Designing a nanobody against a YdhG-like domain-containing protein

This site on a YdhG-like domain-containing protein poses a mixed chemical problem. Aromatic and aliphatic side chains lie beside loops carrying lysine, glutamine and asparagine. Covering nonpolar surface is generally favorable, but any polar group buried along with it loses its water and needs a new partner.

Target sequence: MLGKYNHVDEYMQHLPSWMQPVFNQVRMLLLTFPEVTEKIRYNTPFYDCNGKMMIYFTVFQKTKLVLGFCNGYLLTDDVGILLHNQKQKYIRHWEFMHGAFIQDELLVQYIQQAINVSIHLQQTKHERKTR

Starting nanobody: QVQLQESGGGLVQPGGSLRLSCAASGTGSLGAYMGWYRQAPGKERELVASILLPIDISYAESVEGRFTISRDNVKNTLYLQMNSLKPEDTAMYYCRDESYDSWGQGTQVTVSS

This is the structural model for those sequences.
């Protein structure tokens, strides 16, 4: 991660080679949802829900590809896949290490939850403003 | 890699204020996960404040209520506003990109009467 990226394809091309197929597979799942739009924020790929920050990619020390859930604290995580450190109140991370197997069905479930949470929060904020 | 440079340190009296800046330069940009650390003489480097996106902001207990971390994405700059400074805040202050484990060179803050 050495440059300033204007497009997600540029970002992907600078990932470690083993991360690129994992990135592309998760990216394709995200883009199957009509509520989701892709853009660069904070020099990393973001997947907004109706214009609000929802999901993003990052890397940790070039050894982990990370899928971040901005409202991760509100997701049901019975399987325990989402991680956070003590200082993260809201954001949760799904980490992919070298050799990771992608569970498409589980990813779709978490993405759908994130969309539902984002829509609910946007609706609740709007209702408070109009009351 | 991102090149980080801190500025804004100096000598200040107890109760005073300083604003530290950390700029990304070269071909890099500030990442999503940034932190301020400090190291006093003879002590280990410690986390002072962190910001993950504009969403998860956290502070060390010793500075909460007195320090504020923020970022300006247009200027590509991270800030630490330090108010009500105490002698125990004397340290070298560093910014860090948490994702890439990239550190700045540091800026000295000295609080003395």
């Amino acid at each position: 991660m050495l440059g300033k990226y204007n497009h997600v394809d540029e970002y992907m091309q600078h990932l470690p080679s083993w991360m690129q197929p994992v990135f592309n597979q998760v990216r394709m799942l995200l883009l199957t949802f009509p509520e989701v739009t892709e853009k660069i924020r904070y020099n990393t790929p973001f997947y907004d829900c109706n214009g609000k920050m929802m999901i993003y990619f990052t890397v940790f020390q070039k050894t982990k590809l990370v899928l971040g859930f901005c409202n991760g604290y509100l997701l049901t995580d019975d399987v325990g896949i989402l991680l956070h450190n003590q200082k993260q109140k809201y954001i949760r991370h799904w980490e992919f290490m070298h050799g990771a197997f992608i569970q498409d069905e589980l990813l779709v479930q978490y993405i759908q939850q994130a969309i539902n949470v984002s829509i609910h929060l946007q609706q609740t904020k709007h209702e408070r403003k109009t009351r | 890699q991102v090149q980080l440079q801190e500025s804004g340190g100096g000598l200040v009296q107890p109760g005073g204020s300083l604003r530290l800046s950390c700029a990304a330069s070269g071909t890099g940009s500030l990442g999503a996960y940034m932190g301020w650390y400090r190291q006093a003489p003879g002590k280990e480097r410690e986390l002072v404040a962190s910001i993950l996106l504009p969403i998860d902001i956290s502070y060390a207990e010793s500075v909460e209520g007195r320090f504020t971390i923020s970022r300006d994405n247009v200027k590509n700059t991270l800030y630490l506003q330090m108010n009500s400074l105490k002698p125990e805040d004397t340290a070298m202050y560093y910014c860090r990109d948490e994702s890439y484990d990239s550190w700045g060179q540091g800026t000295q803050v000295t609080v003395s009467s």

All structures and outcomes here are computed, and none has been checked by experiment. Residues are numbered sequentially along each chain, without an antibody numbering scheme. Mutations are always in the binder, whose three binding loops are CDR1, CDR2 and CDR3. Each design is made from, and compared with, the reference, meaning the best design so far. Its mutations carry forward only if it becomes the new reference.

1. G28 in CDR1 only grazes target L2, while I55 in CDR2 nestles among target M53, C70, Y90 and I91. Does G28S+I55D reduce predicted binding? Result: Yes, it reduces it greatly. S28 remains peripheral. D55 trades the nonpolar cluster for a salt bridge with target R128. Binder P54 gains target C70 and T130, but binder L53 loses target F46, Y56 and I91. Placing a charge in a hydrophobic patch is the likely cause, although the mutations are not separated.

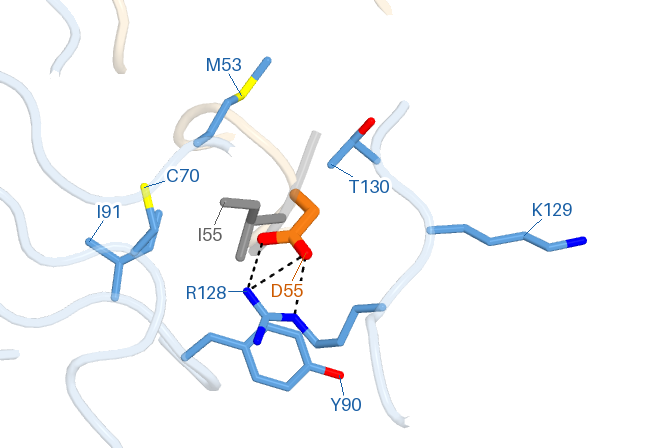
I55D near target M53, C70, Y90, I91 and R128, with the old side chain gray, the new one orange and target residues blue. These views use one predicted model apiece and draw its polar contacts as dashes; a bond that most other predictions lack is treated as absent in the text.

2. Y100 in CDR3 rests against target M1 and V59. Which is predicted to bind more tightly, Y100L or the reference? Result: Neither; they look equivalent. L100 keeps the contact with M1 and loses V59, suggesting that the aromatic ring contributes little here.

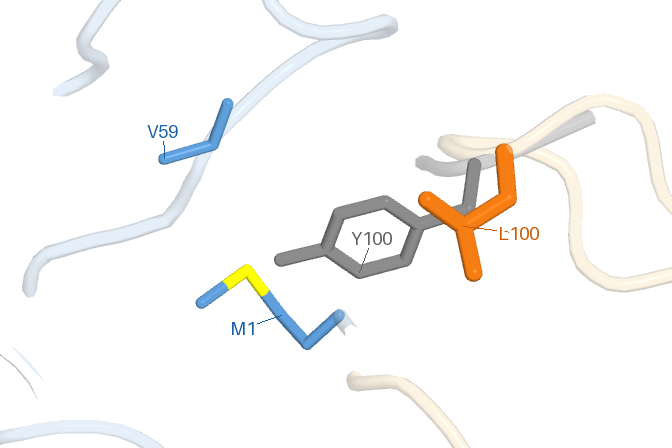
Y100L beside target M1 and V59.

3. L30 in CDR1 brushes target Y42 and N43. S99 in CDR3 lies against target F60 and shares a backbone hydrogen bond with target Q61. Is L30F+S99R worth synthesizing for tighter binding? Result: No, it is predicted to bind worse. F30 makes only the same glancing contacts. R99 keeps the backbone bond but loses F60, which binder Y33 now touches. Both larger side chains seem to add bulk without finding useful partners.

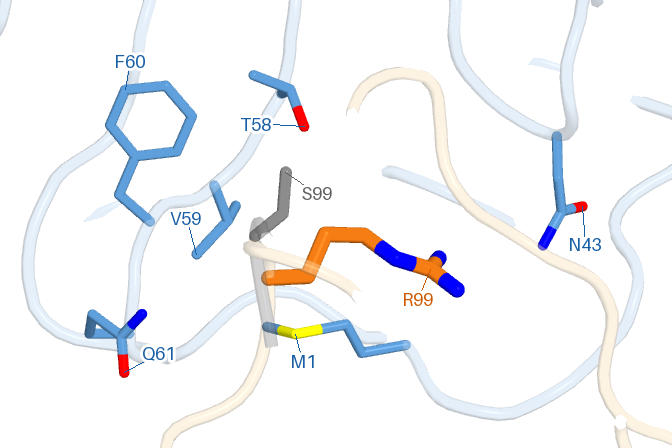
S99R with target T58, V59, F60 and Q61.

4. D56 in CDR2 sits against target Q88, K89, Y90 and I91, hydrogen bonding to the backbone of K89, Y90 and I91. Binder L30 just reaches target Y42 and N43. Does predicted binding rise after L30D+D56F? Result: No, it falls sharply. The binder can no longer be placed reliably on the target. An aspartate side chain can accept hydrogen bonds from backbone NH groups and phenylalanine cannot, so D56F is the likelier cause.

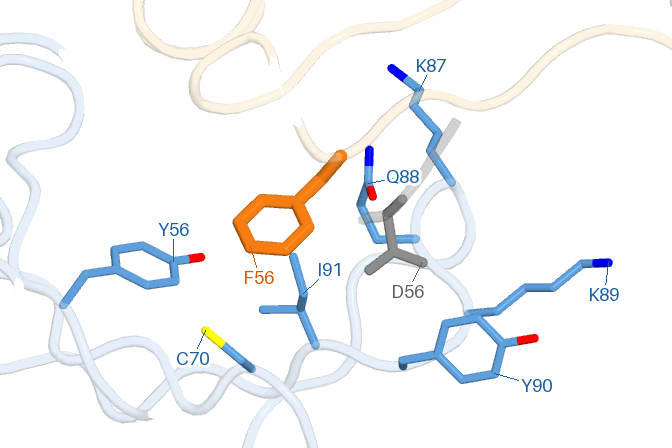
D56F and the target loop from K87 to I91.

5. Binder G28 has only slight contact with target L2, and binder S99 meets target F60 and the backbone of Q61. If G28Y+S99T is introduced, is binding predicted to drop? Result: No, it is predicted to stay level. Y28 grazes target G3, and T99 only skims target T58 through Q61. Binder Y33 loses its hydrogen bond to target N85, and binder Y100 loses target V59. These contacts, along with the Q61 backbone bond, appear dispensable in this setting.

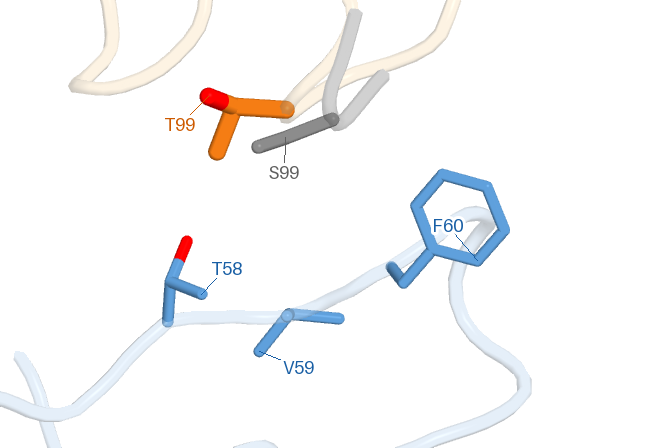
S99T beside target T58, V59 and F60.

6. A32 in CDR1 hardly reaches target Y42, while binder S99 contacts target F60 and Q61. Does A32I+S99E reduce predicted binding? Result: No, binding holds. I32 now lies against target T44, Y56 and T58. E99 keeps the Q61 backbone bond, hydrogen bonds to target T58 and touches V59 in place of F60. The added contacts bring no net gain, perhaps because stripping water from glutamate offsets the better packing.

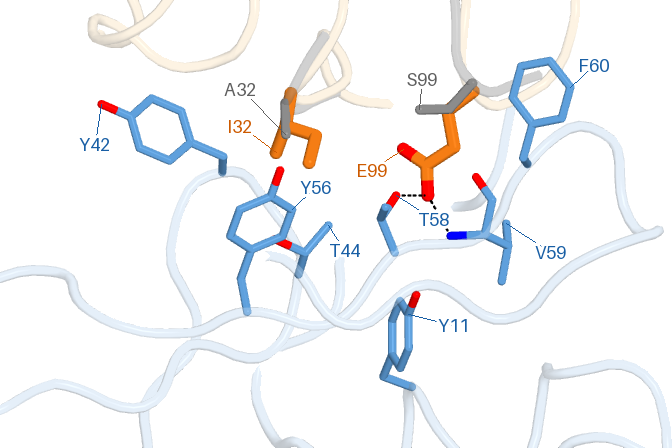
A32I+S99E among target T44, Y56, T58, V59 and F60.

7. L53 in CDR2 fits among target Y42, F46, Y56 and I91, and binder D56 bonds to the target backbone from K89 to I91. Which is expected to bind more tightly, L53F+D56G or the reference? Result: The reference, by a wide margin. No dependable model of the complex emerges. Glycine removes the carboxylate and loosens the loop, while phenylalanine may crowd the aromatic patch. Either could be responsible.

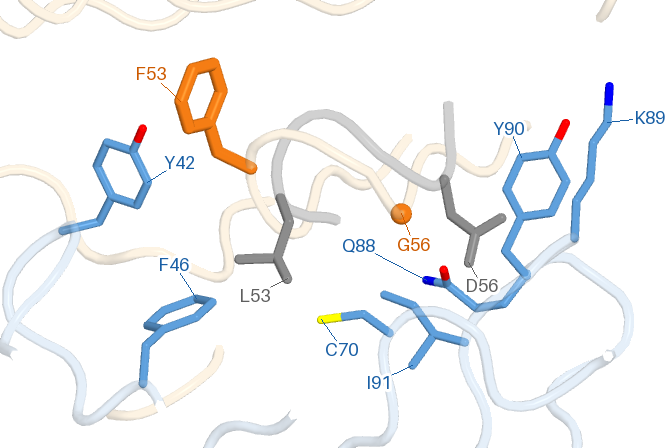
L53F+D56G with target Y42, F46 and Q88 through I91.

8. Binder A32 sits at the edge of target Y42, and binder Y100 leans on target M1 and V59. Is A32D+Y100R worth making for tighter binding? Result: No, it is predicted to bind far worse. Its placement is too uncertain for contacts to be read. Since isoleucine at position 32 meets uncharged target residues, aspartate there may be buried without a countercharge, though R100 could also contribute.

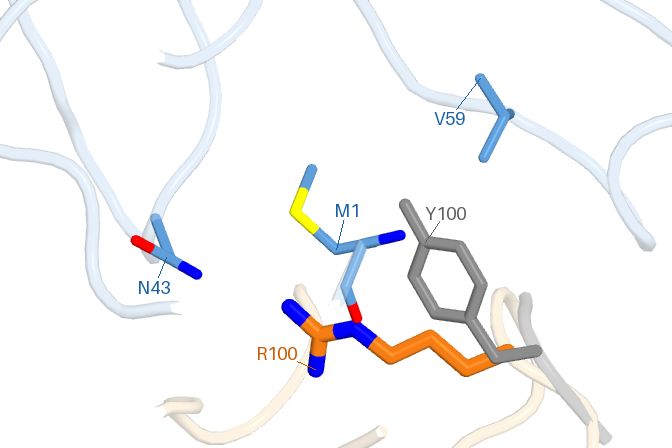
Y100R laid onto the earlier design's pose, near target M1, N43 and V59.

9. Y33 in CDR1 hydrogen bonds to target N85. Does computed binding rise after Y33W? Result: No, it stays flat. W33 exchanges that bond for contact with target F60 and H93. Binder S99 gains a hydrogen bond to the backbone of target V59, while binder L52 loses target Q88 and binder Y100 loses target M1. The gains and losses plausibly cancel.

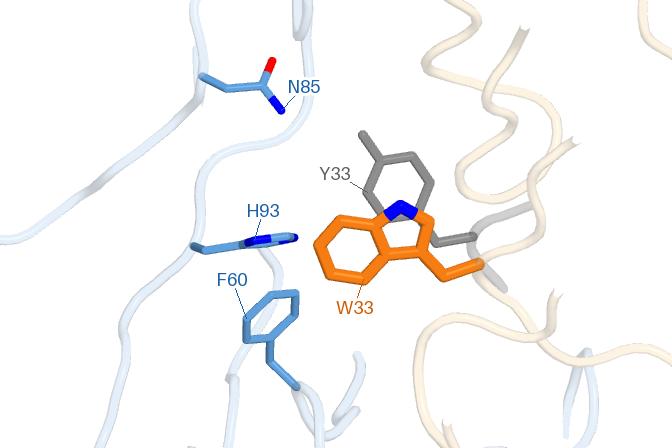
Y33W with target F60, N85 and H93.

10. Binder L53 touches target Y42, F46, Y56 and I91, and binder Y100 touches target M1 and V59. With L53M+Y100I, is binding predicted to drop? Result: Yes, it is predicted to drop. M53 retains the aromatic neighbors but loses I91, and I100 has no lasting contact with the target. Flexible methionine may fill the patch less well than branched leucine, but the loss at position 100 could matter too.

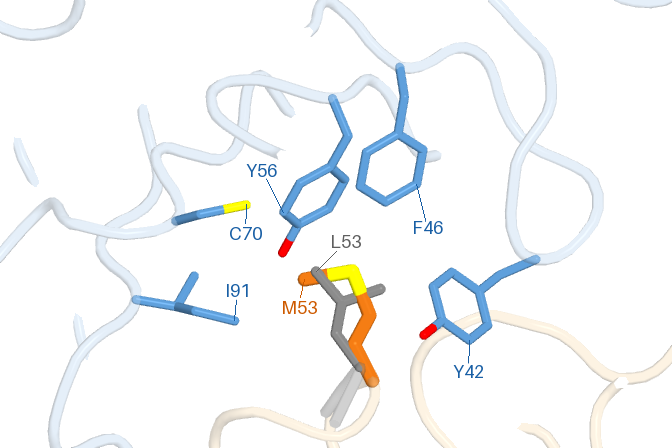
L53M among target Y42, F46, Y56, C70 and I91.

11. Binder I55 occupies the cluster of target M53, C70, Y90 and I91. Does I55F reduce modelled binding? Result: Yes, it reduces it. F55 loses target M53 while keeping the others, and a new bond from binder S99 to the backbone of target V59 does not compensate. Both side chains are hydrophobic, so shape probably matters: a flat ring seems to fit less well than compact isoleucine.

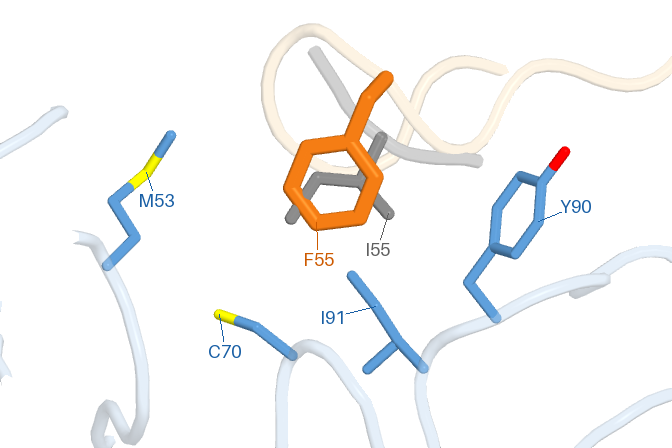
I55F with target M53, C70, Y90 and I91.

12. Binder D56 bonds to the target backbone from K89 to I91, and binder S99 contacts target F60 and Q61. Which is predicted to bind more tightly, D56P+S99E or the reference? Result: The reference, by far. The design has no trustworthy bound arrangement. S99E is tolerated in design 6, so suspicion falls on proline, which lacks the carboxylate and restricts the backbone.

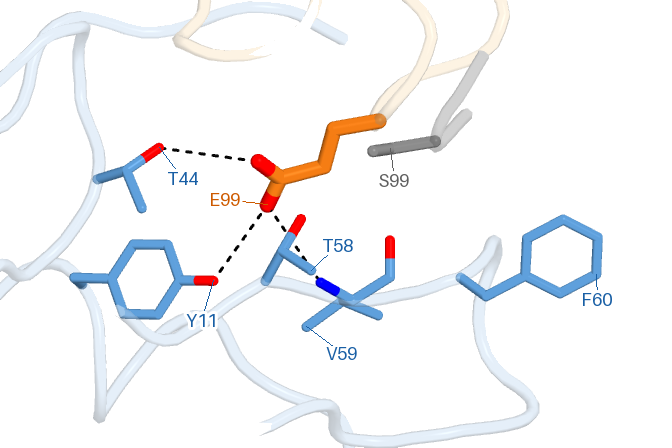
S99E near target T44, T58, V59 and F60.

13. Binder D56 lies along target Q88 through I91, hydrogen bonding to that loop's backbone. Is D56L alone worth synthesizing for tighter binding? Result: No, it is expected to bind far worse. The complex cannot be modelled with confidence. Leucine roughly resembles aspartate in shape, but its side chain forms no hydrogen bonds, so this isolated mutation points to the polar interactions as an anchor.

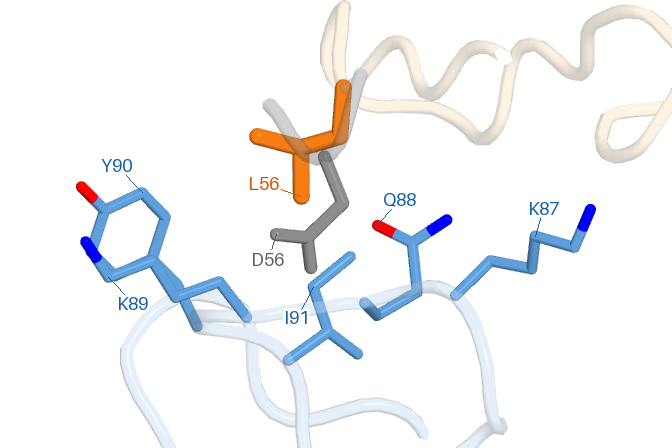
D56L beside target K87, Q88, K89, Y90 and I91.

14. Binder G28 and A32 make only faint contact with target L2 and Y42, respectively. Does predicted binding rise after G28L+A32L? Result: Yes, it rises, and this design becomes the reference. L28 reaches target M1, and L32 settles against target Y42, T44, Y56 and T58. Binder D97 also gains target M1, and binder Y100 gains target L2. The leucines probably bury surface that the small residues leave uncovered, though neither can be credited alone.

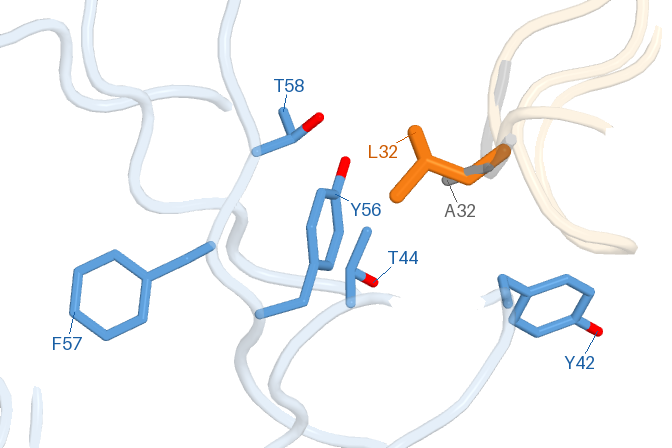
A32L among target Y42, T44, Y56 and T58.

15. S50 in CDR2 brushes target K87, and binder L53 sits among target Y42, F46, Y56 and I91. If S50R+L53R is introduced, is binding predicted to drop? Result: Yes, it is predicted to drop steeply. No reliable placement remains. R53 would bring charge into a hydrophobic patch, and R50 would put a positive charge near a lysine. Both are plausible penalties.

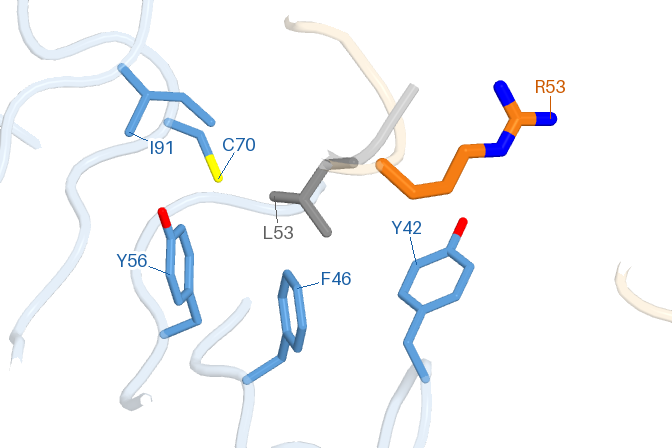
L53R with target Y42, F46, Y56, C70 and I91.

16. Binder L28 rests on target M1, and L52 in CDR2 contacts target Q88 and I91. Does L28I+L52Y reduce predicted binding? Result: No, it increases it, and both mutations enter the reference. I28 shifts to target L2, while Y52 lies along target K87 and Q88. Binder Y33 gives up target N85, hydrogen bonds to target Y56 and presses against Y56 and F60. Binder L4 loses target M1, and binder L53 loses target I91. Tyrosine may suit the polar loop better than leucine, and the new Y33 contacts may help, but the mutations are not tested separately.

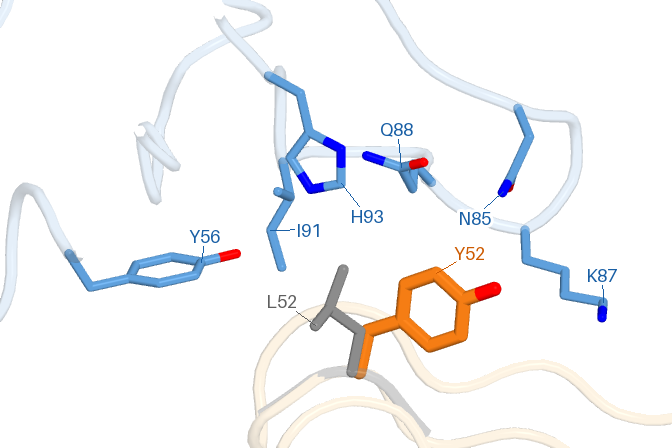
L52Y near target Y56, N85, K87, Q88 and I91.

17. In the current reference, binder L30 has no persistent contact with the target. Which is predicted to bind more tightly, L30S or the reference? Result: The L30S design, which becomes the reference. S30 makes no lasting contact either, but its neighbors change partners. Binder T27 gains contact and a hydrogen bond with target K62, and binder I28 moves from target L2 to Y11. Binder S29 loses target N43, and binder L32 loses target Y56. The benefit seems indirect, perhaps because a small polar residue lets CDR1 settle differently.

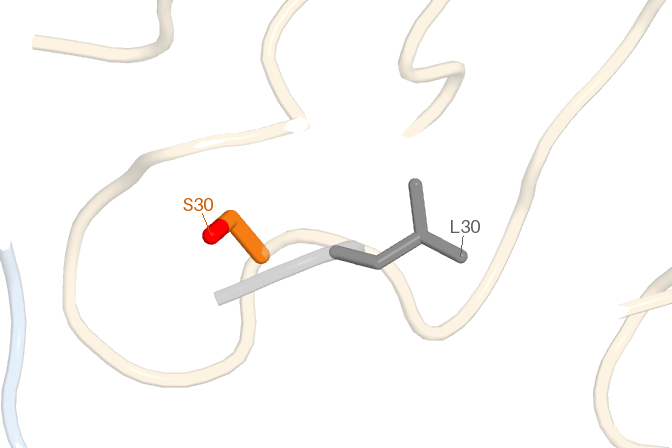
L30S with the old binder laid onto the new pose and no target residue close enough to draw.

18. Binder L32 now contacts target T44. Binder Y33 lies against target Y56, F60 and H93, hydrogen bonding to Y56 and H93. Is L32M+Y33R worth making for tighter binding? Result: No, it is predicted to bind far worse. M32 spreads across target Y42, T44, F46, Y56 and T58, and binder Y52 gains target Y56 and I91. However, R33 only skims its surroundings, binder T27 loses target K62 and binder S29 loses target V59. Losing the ring and hydrogen bonds of Y33 probably outweighs the added packing.

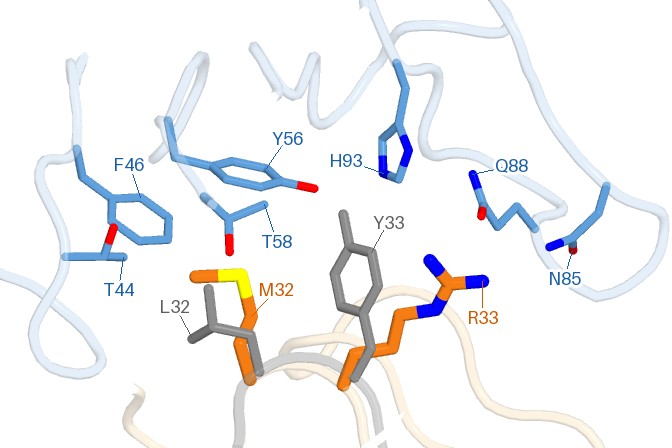
L32M+Y33R among target T44, F46, Y56, T58 and H93.

The best design overall is design 17, which carries G28I+L30S+A32L+L52Y relative to the start. It is predicted to bind far better than the starting nanobody, and its interface is modelled with confidence.

Final sequence: QVQLQESGGGLVQPGGSLRLSCAASGTISSGLYMGWYRQAPGKERELVASIYLPIDISYAESVEGRFTISRDNVKNTLYLQMNSLKPEDTAMYYCRDESYDSWGQGTQVTVSS

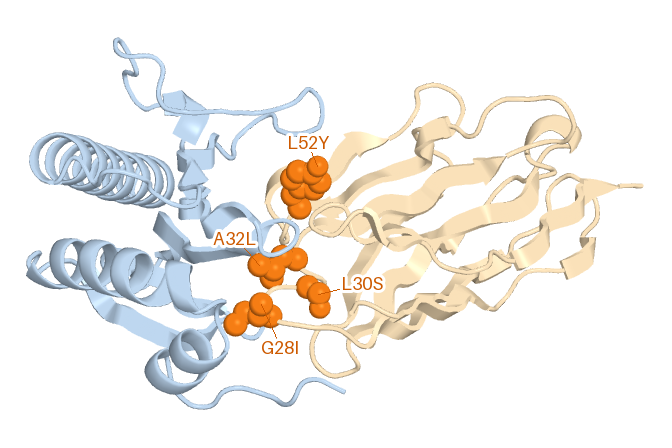
The final complex, with the target pale blue, the binder pale orange and side chains that differ from the start as orange spheres.

The predictions favor a binder anchored through CDR2, with aspartate at position 56 to hydrogen bond to the target backbone from K89 to I91. Nearby they favor branched aliphatic side chains: binder L53 against target Y42, F46 and Y56, and binder I55 against target M53, C70, Y90 and I91. Single mutations support the choices at 55 and 56, while the evidence at 53 comes only from pairs.

Around this core, the favored binder has I28 against target Y11, H14 and L15, L32 against target T44, and Y52 along target K87 and Q88 with a hydrogen bond to N85. Each of these arrives in a paired change, whereas serine at position 30 helps on its own. Binder position 33 appears to want an aromatic ring near target F60 and H93. Positions 99 and 100 in CDR3 tolerate some substitutions, but none tried brings a predicted gain.

The predictions argue against replacing binder D56 or putting phenylalanine at 55. They also disfavor charged side chains at binder positions 32, 33, 53 and 55, although each of those is tested alongside another mutation. Extra contacts alone are a poor guide, since even a new salt bridge or broader packing can come with much weaker predicted binding when a well-matched side chain is lost.